# Fitting a nanobody to a HicB-like antitoxin domain

A lone tryptophan sits on a strand of our target, a HicB-like antitoxin domain-containing protein from Alphaproteobacteria. Arginines lie near it, and the site continues across a glycine-bearing loop to a helix of charged and hydrophobic residues.

The target: MDASYYSLIRHAPDNHYVGWVPDLPGVMATGVSEAEIIYRLSRDARELLDKIVAKGLPLPKASTADELPLGDHRGRYRRLLLILG

The starting nanobody: EVQLVESGGGLVQPGGSLRLSCAASGFDFDLYYMSWVRQAPGKGLEWIGRISTSGGTDYNPSLKSLVTISRDNSKNTLYLQMNSLRAEDTATYYCATDTFRDDEYYFDYWGQGTTVTVSS

Every structure and every effect on binding here comes from computation, and none is measured. Residues are numbered sequentially along each chain, without an antibody scheme.

At the start, the binder's CDR1 loop lies against the target's helix at Lys51, Ile52 and Lys55, while CDR2 meets Glu47 on that helix. CDR3 runs past the target's Gly26 to the tryptophan, Trp20, and the arginines.

## Lysine in place of Tyr33, isoleucine in place of Asp102

Do we keep this pair or toss it? Toss it: predicted binding worsens, and the starting design remains the running best.

In CDR1, Tyr33 rests on the target's Gly26 and Val27 and hydrogen-bonds to its Asp44. In CDR3, Asp102 only grazes the target's Trp20 and Pro69. The mutant cannot be placed reliably. Losing the ring seems the likelier cause, but the mutations come together.

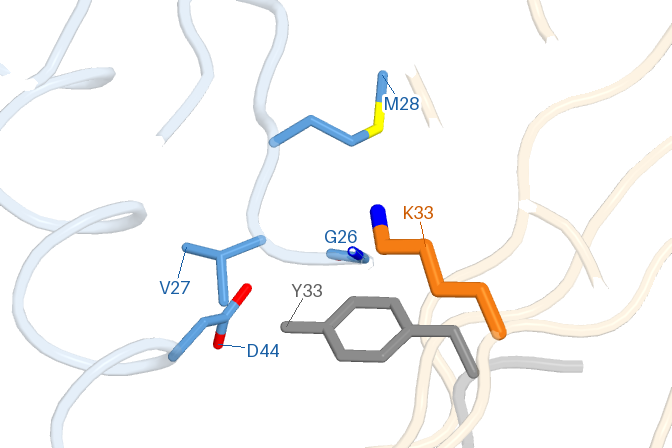
Lysine (orange) in place of Tyr33 (gray), with target residues Gly26, Val27, Met28 and Asp44 (blue). Each close-up shows one of several predicted models, with close polar atoms joined by dashes; the text follows the consensus of the predictions, so the two can differ.

## Asparagine in place of Asp30

Will the target be held less tightly with asparagine here? Yes, less tightly in the prediction, so aspartate stays.

Asp30 of CDR1 forms a salt bridge with Lys55 on the target's helix. Asparagine has a similar shape but no charge, and the mutant finds no dependable binding position, which suggests that the charge matters.

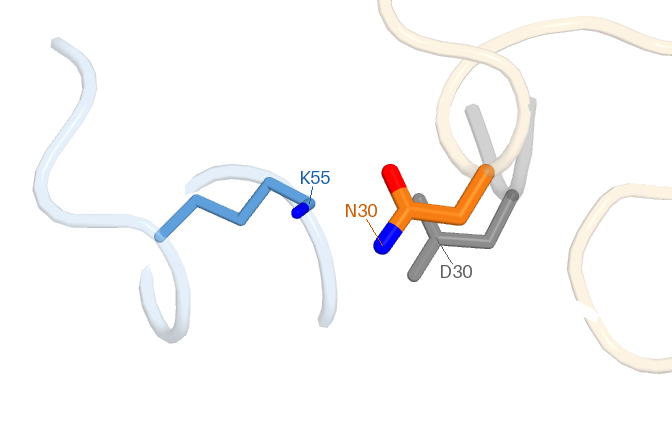
Asparagine in place of Asp30, with the target's Lys55.

## Tyrosine in place of Phe100

Can you tell me whether this added hydroxyl tends to improve or spoil binding? It is predicted to improve it, and the mutant becomes the running best.

Phe100 of CDR3 lies against the target's Trp20 and Met28, and its backbone hydrogen-bonds to that of Gly26. Tyrosine preserves all this and also presses on Gly26. So small a difference does not clearly explain the gain.

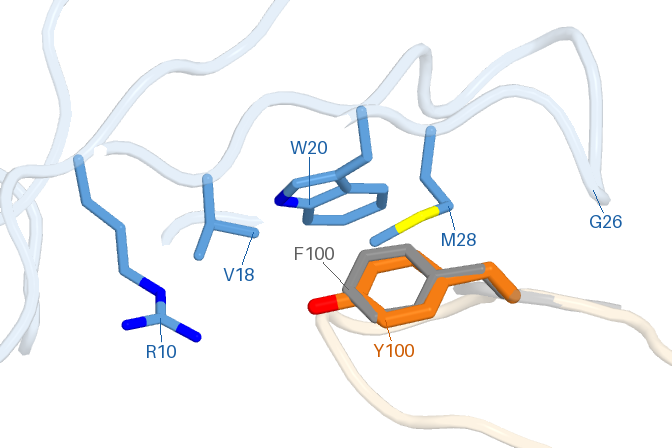
Tyrosine in place of Phe100, with the target's Trp20, Gly26 and Met28.

## Glycine in place of Asp103

Does removing this side chain strengthen the binder's hold? No, computed binding gets much weaker, and we retain aspartate.

In the running best, Asp103 of CDR3 nestles among the target's Arg10, Trp20 and Tyr77, with salt bridges to Arg10 and Arg76 and a hydrogen bond to Tyr77. Glycine offers this basic patch no negative charge, which may be why the mutant has no convincing placement.

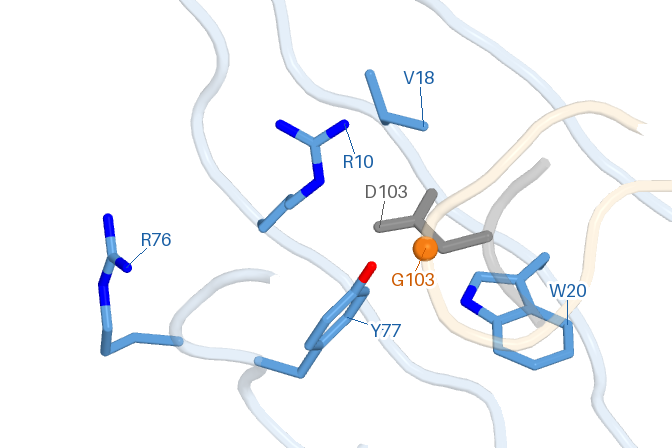
Glycine in place of Asp103, with the target's Arg10, Trp20, Arg76 and Tyr77.

## Phenylalanine in place of Tyr100, leucine in place of Tyr105

Is this CDR3 pair neutral for binding? No, it is predicted to be detrimental, so both tyrosines stay.

Phe100 still touches the target's Trp20, Gly26 and Met28, but the backbone hydrogen bond to Gly26 disappears. Tyr105 leans on the target's Met28, whereas leucine makes no lasting contact. Either loss could contribute.

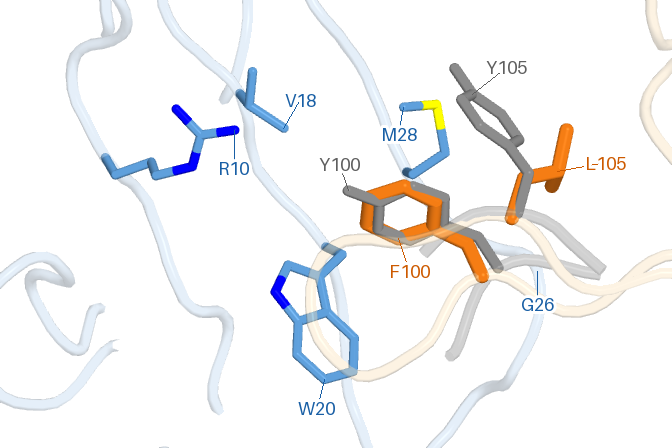
Phenylalanine in place of Tyr100 and leucine in place of Tyr105, with the target's Trp20, Gly26 and Met28.

## Isoleucine in place of Leu31

One isomer for another: keep or toss? Toss, because modelled binding worsens.

Either residue at this CDR1 position sits against the target's Lys51 and Lys55, so the contacts do not explain the result. Isoleucine branches closer to the backbone and may fit the helix less comfortably.

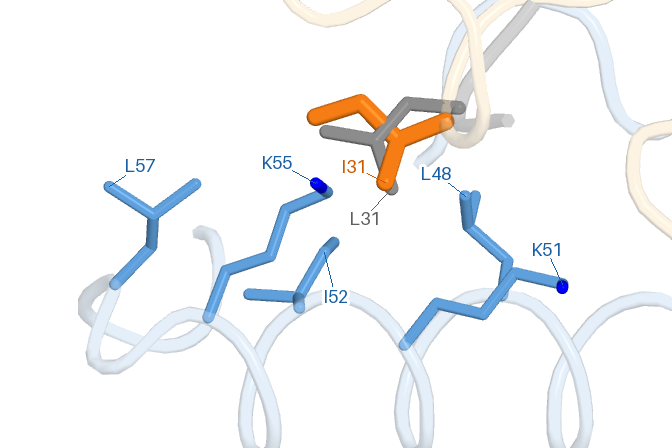
Isoleucine in place of Leu31, with the target's Leu48, Lys51, Ile52 and Lys55.

## Glycine in place of Ser54

Should we expect a looser hold without this serine? No, a tighter one is predicted, and Gly54 joins Tyr100 in the running best.

Ser54 of CDR2 rests against the target's Glu47, while glycine only brushes Glu47 and Lys51. Elsewhere, the binder's Leu31 gains contact with the target's Ile52. Perhaps a smaller, more flexible residue lets the neighbouring loops settle onto the helix.

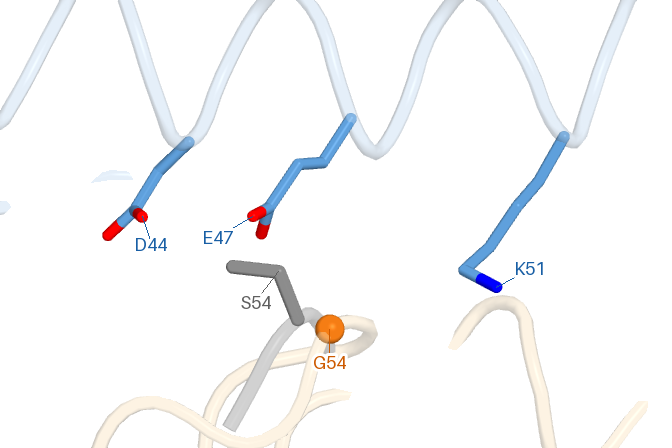
Glycine in place of Ser54, with the target's Asp44, Glu47 and Lys51.

## Tryptophan in place of Tyr33, glutamate in place of Asp103

Would you say these larger relatives improve binding or spoil it? In the prediction they spoil it badly, and neither is kept.

Tyr33 covers the target's Gly26 and Val27. Asp103 touches the target's Trp20, pairs with Arg10 and hydrogen-bonds to Tyr77. The mutant retains aromatic character and charge, yet yields no trustworthy complex. Extra size may be the trouble at either position.

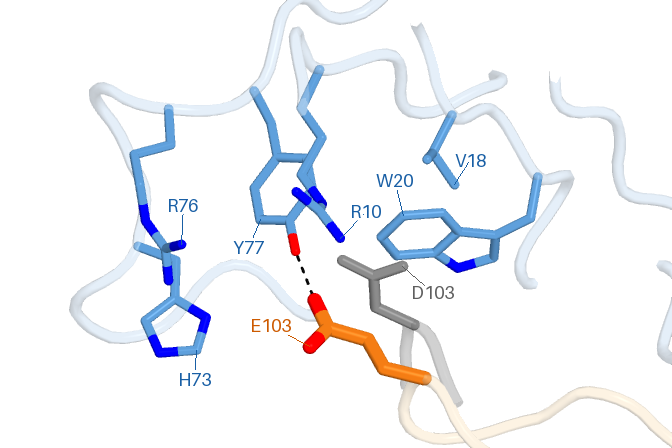
Glutamate in place of Asp103, with the target's Arg10, Trp20, Arg76 and Tyr77.

## Glycine in place of Asp103, alongside Gly54

With Gly54 present, does glycine at 103 strengthen the grip? No, predicted binding is again far weaker, and the running best stands.

The carboxylate that engages the target's Arg10 and Tyr77 is gone, and the binder's placement becomes uncertain. The gain in CDR2 apparently cannot cover this loss in CDR3.

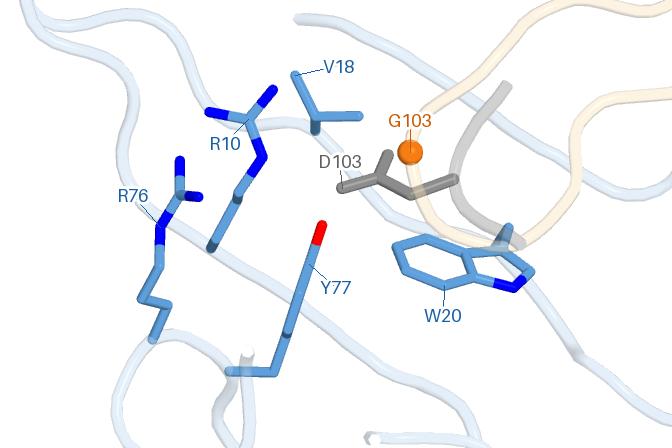
Glycine in place of Asp103, with the target's Arg10, Val18, Trp20 and Tyr77.

## Glutamate in place of Gly56

Is adding this charge a neutral change for binding? Yes, about neutral as computed, so the running best keeps glycine.

Gly56 of CDR2 has no persistent partner. Glutamate reaches the target's Arg43 and forms a salt bridge, while the binder's Leu31 picks up the target's Leu48. These contacts bring no clear benefit, possibly because shedding water and ordering a flexible side chain cost what the bridge earns.

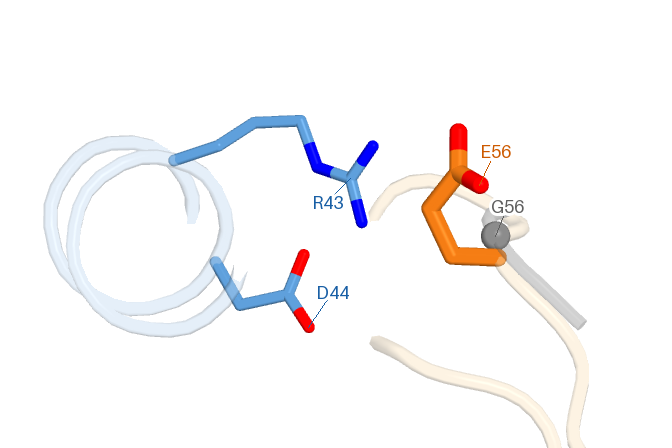
Glutamate in place of Gly56, with the target's Arg43 and Asp44.

## Leucine in place of Thr53, glycine in place of Asp103

Is this pair one to keep or to toss? Toss it: predicted binding falls steeply.

Thr53 of CDR2 leans on the target's Lys51, and Asp103 engages its Arg10, Trp20 and Tyr77. No reliable arrangement emerges for the mutant. Gly103 alone already does great damage, so we cannot read leucine's share here.

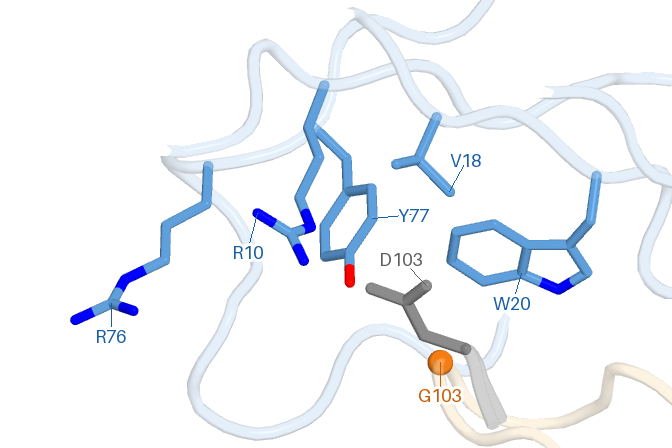
Glycine in place of Asp103, with the target's Arg10, Trp20, Arg76 and Tyr77.

## Phenylalanine in place of Tyr33, methionine in place of Tyr100

What is your view: does the binder stick better with these two replacements? Yes, predicted binding improves, and both enter the running best alongside Gly54.

Phe33 keeps the ring on the target's Gly26 and Val27 and also meets Asp44. Met100 retains the backbone hydrogen bond to the target's Gly26 and the contact with Met28, but no longer packs against Trp20 or Gly26.

CDR3 also rearranges. Its Arg101 takes up the target's Trp20 and its Asp102 pairs with Arg10, while its Asp103 gives up packing against Arg10 and Trp20 and the hydrogen bond to Tyr77. The binder's Leu31 gains the target's Leu48. This mutant alone cannot divide the credit between the mutations.

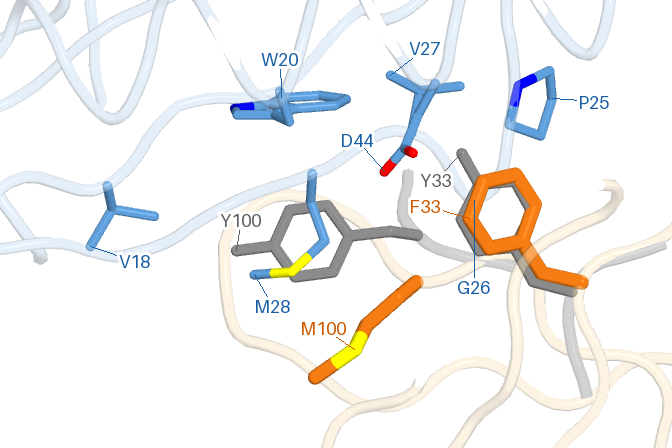
Methionine in place of Tyr100 and phenylalanine in place of Tyr33, with the target's Trp20, Gly26, Val27, Met28 and Asp44.

## Tryptophan in place of Leu31, tyrosine in place of Gly54

Two aromatic rings facing the helix: keep or toss? Toss, as modelled binding is far worse.

Leu31 now fits among the target's Leu48, Lys51, Ile52 and Lys55, and the backbone of Gly54 hydrogen-bonds to the target's Glu47. The mutant cannot be positioned with confidence. Crowding is plausible, though either ring could be responsible.

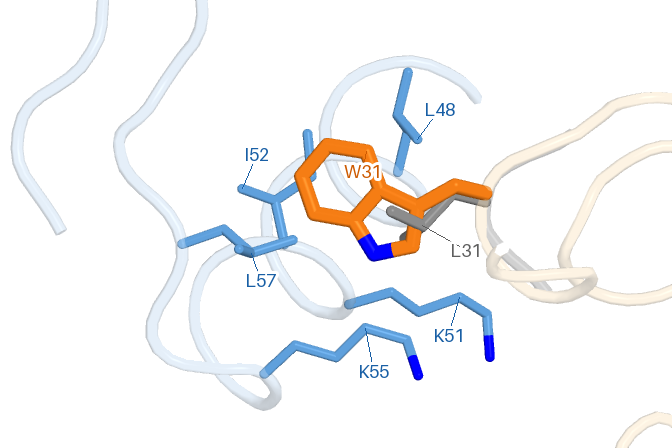
Tryptophan in place of Leu31, with the mutant laid onto the earlier design's pose beside the target's Leu48, Lys51, Ile52 and Lys55.

## Tyrosine in place of Phe33, threonine in place of Ser52

Will the target be bound less tightly after these small additions? Yes, much less tightly by prediction, so neither goes forward.

Phe33 lies on the target's Gly26, Val27 and Asp44, while Ser52 of CDR2 just skims its Asp44 and Glu47. An added hydroxyl and methyl leave the complex poorly defined, and this pair cannot tell us which matters.

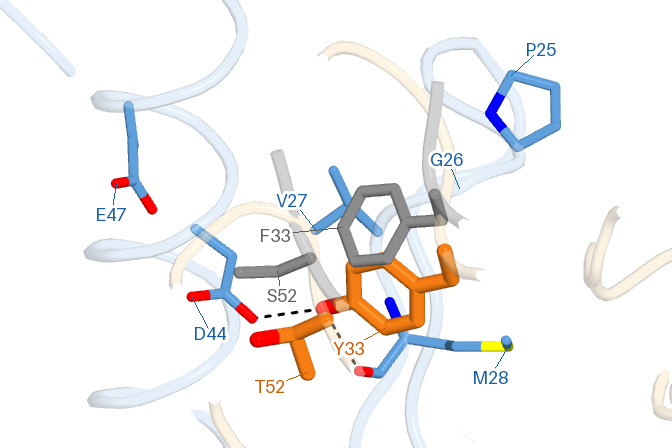
Tyrosine in place of Phe33 and threonine in place of Ser52, with the target's Gly26, Val27, Asp44 and Glu47.

## Leucine in place of Thr53

Can you say whether this leucine, on its own, improves or spoils binding? It is predicted to spoil it severely, and threonine stays.

Threonine touches the target's Lys51, and leucine reaches Glu47 and Leu48 as well. But the binder's Leu31 loses Leu48, and its Asp102 and Glu104 lose their salt bridges to the target's Arg74. The larger side chain seems to win local contact by displacing the rest of the binder.

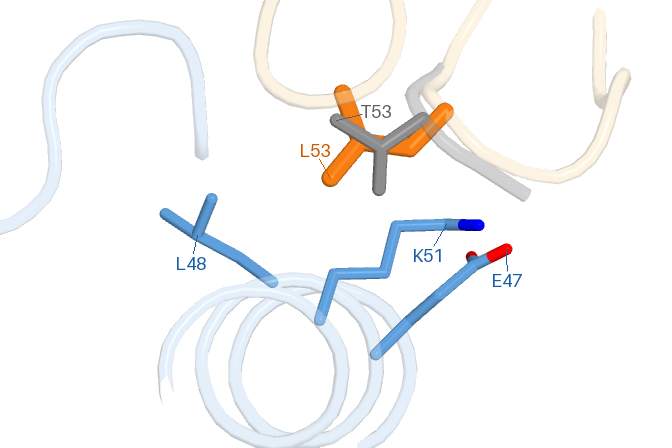
Leucine in place of Thr53, with the target's Glu47, Leu48 and Lys51.

## Glutamate in place of Asp30, phenylalanine in place of Thr53

Do a longer acid and a new ring strengthen the hold? No, computed binding weakens greatly, and we keep neither.

Asp30 pairs with the target's Lys55 and Thr53 meets its Lys51, but the mutant has no credible placement. Bulk at 53 is a reasonable suspect after the leucine result, although glutamate may contribute.

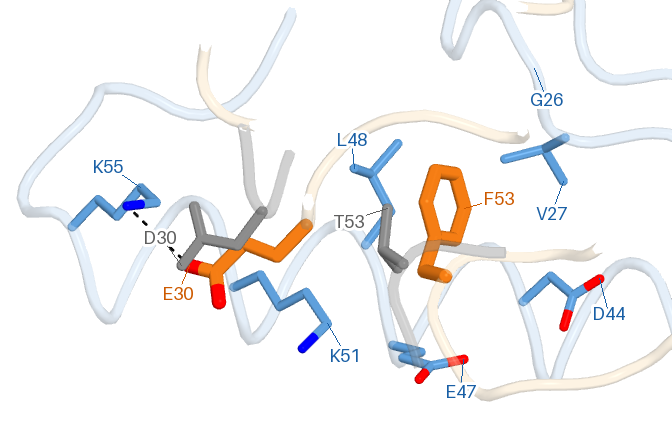
Phenylalanine in place of Thr53 and glutamate in place of Asp30, with the target's Glu47, Leu48, Lys51 and Lys55.

## Tyrosine in place of Phe33

Is restoring just this hydroxyl neutral? No, it is predicted to be highly detrimental, so phenylalanine remains.

Phe33 sits against the target's Gly26, Val27 and Asp44, whereas the tyrosine mutant settles nowhere reliably. Yet earlier designs accommodate tyrosine. Perhaps the arrangement that accompanies Met100 leaves no room for the hydroxyl, making the preference depend on context.

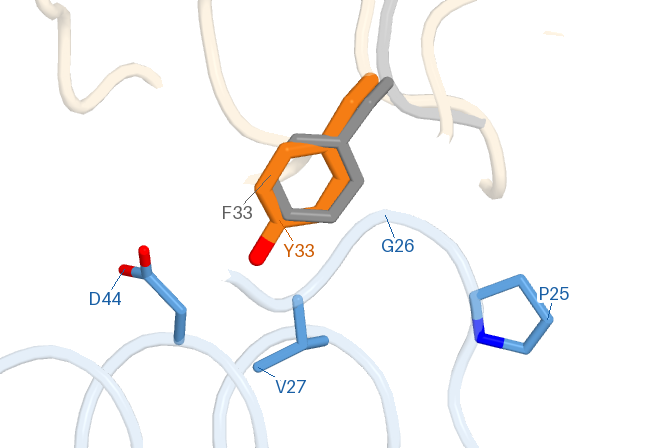
Tyrosine in place of Phe33, with the target's Pro25, Gly26, Val27 and Asp44.

## Glycine in place of Asp103, alongside Phe33 and Met100

With CDR3 rearranged, do you think glycine here makes the binder stick better? No, predicted binding is far worse, and aspartate stays.

Asp103 now forms salt bridges with the target's Arg10 and Arg74, while glycine merely grazes Arg10, Trp20 and Tyr77. The binder's Arg101 and Asp102 also lose Trp20, and Asp102 loses its bridge to Arg10. The binder's Ser52, Met100 and Tyr105 gain contacts with the target's Glu47, Trp20 and Met28 respectively, but these apparently cannot compensate.

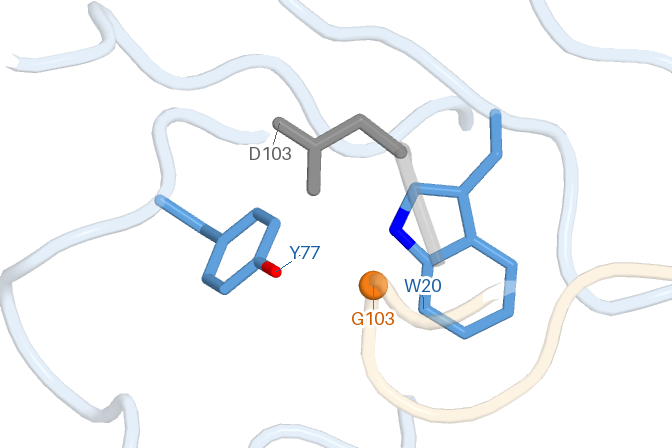
Glycine in place of Asp103, with the old binder laid onto the new pose beside the target's Trp20 and Tyr77.

## Lysine in place of Phe33

A positive charge for a ring: keep or toss? Toss, since predicted binding drops sharply.

Phe33 touches the target's Asp44, which lysine might in principle pair with, but it also covers Gly26 and Val27. The mutant gives no well-defined complex. A flexible, charged chain probably cannot replace a flat face against this loop.

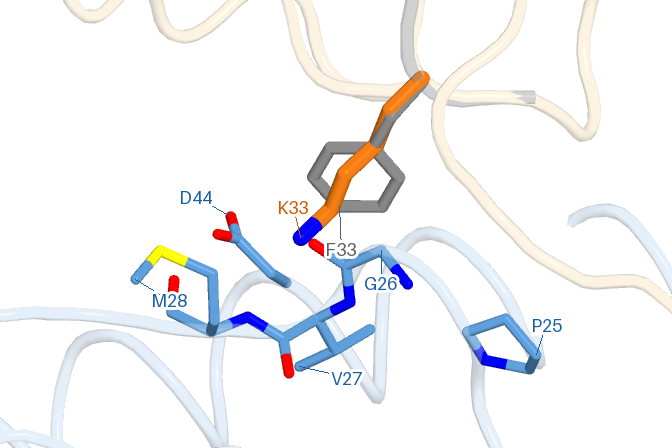
Lysine in place of Phe33, with the mutant laid onto the earlier design's pose beside the target's Gly26, Val27 and Asp44.

## What does this target want?

The best design overall has phenylalanine in place of Tyr33, glycine in place of Ser54 and methionine in place of Phe100. Its predicted binding is far better than the starting design's, with moderate confidence in the modelled interface.

Its sequence: EVQLVESGGGLVQPGGSLRLSCAASGFDFDLYFMSWVRQAPGKGLEWIGRISTGGGTDYNPSLKSLVTISRDNSKNTLYLQMNSLRAEDTATYYCATDTMRDDEYYFDYWGQGTTVTVSS

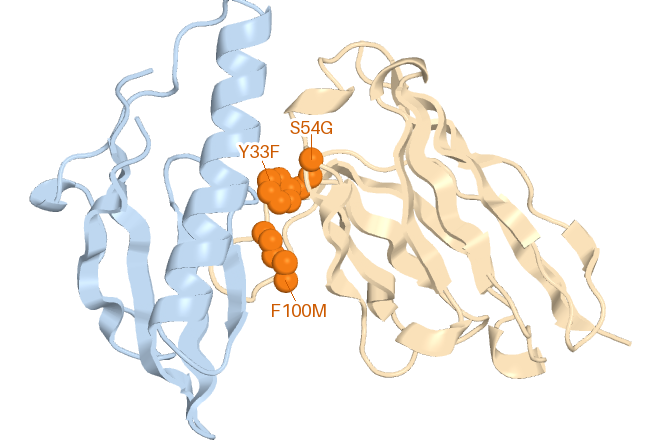
The whole final complex, with the target pale blue, the binder pale orange and side chains that differ from the start as orange spheres.

Around the target's Trp20, the predictions favor an acidic CDR3. The binder's Asp102 and Asp103 pair with the target's Arg10 and Arg74, its Glu104 joins at Arg74, and its Arg101 lies against the tryptophan. Glycine at 103 is costly in every background tried.

At the target's Gly26 loop, they favor a ring at binder position 33, specifically phenylalanine when Met100 is present. The binder's Arg50 and the backbone of its residue 100 hydrogen-bond to Gly26. The side chain at 100 lies on the target's Met28: tyrosine fares better there than phenylalanine, and methionine's own contribution is never isolated.

Along the target's helix, they favor a binder with aspartate at 30 for Lys55, leucine at 31 for the patch around Leu48 and Ile52, and compact threonine and glycine at 53 and 54. They discourage removing the charge at 30, putting lysine at 33 or adding bulk at 53, where extra local contact comes with losses across the rest of the interface.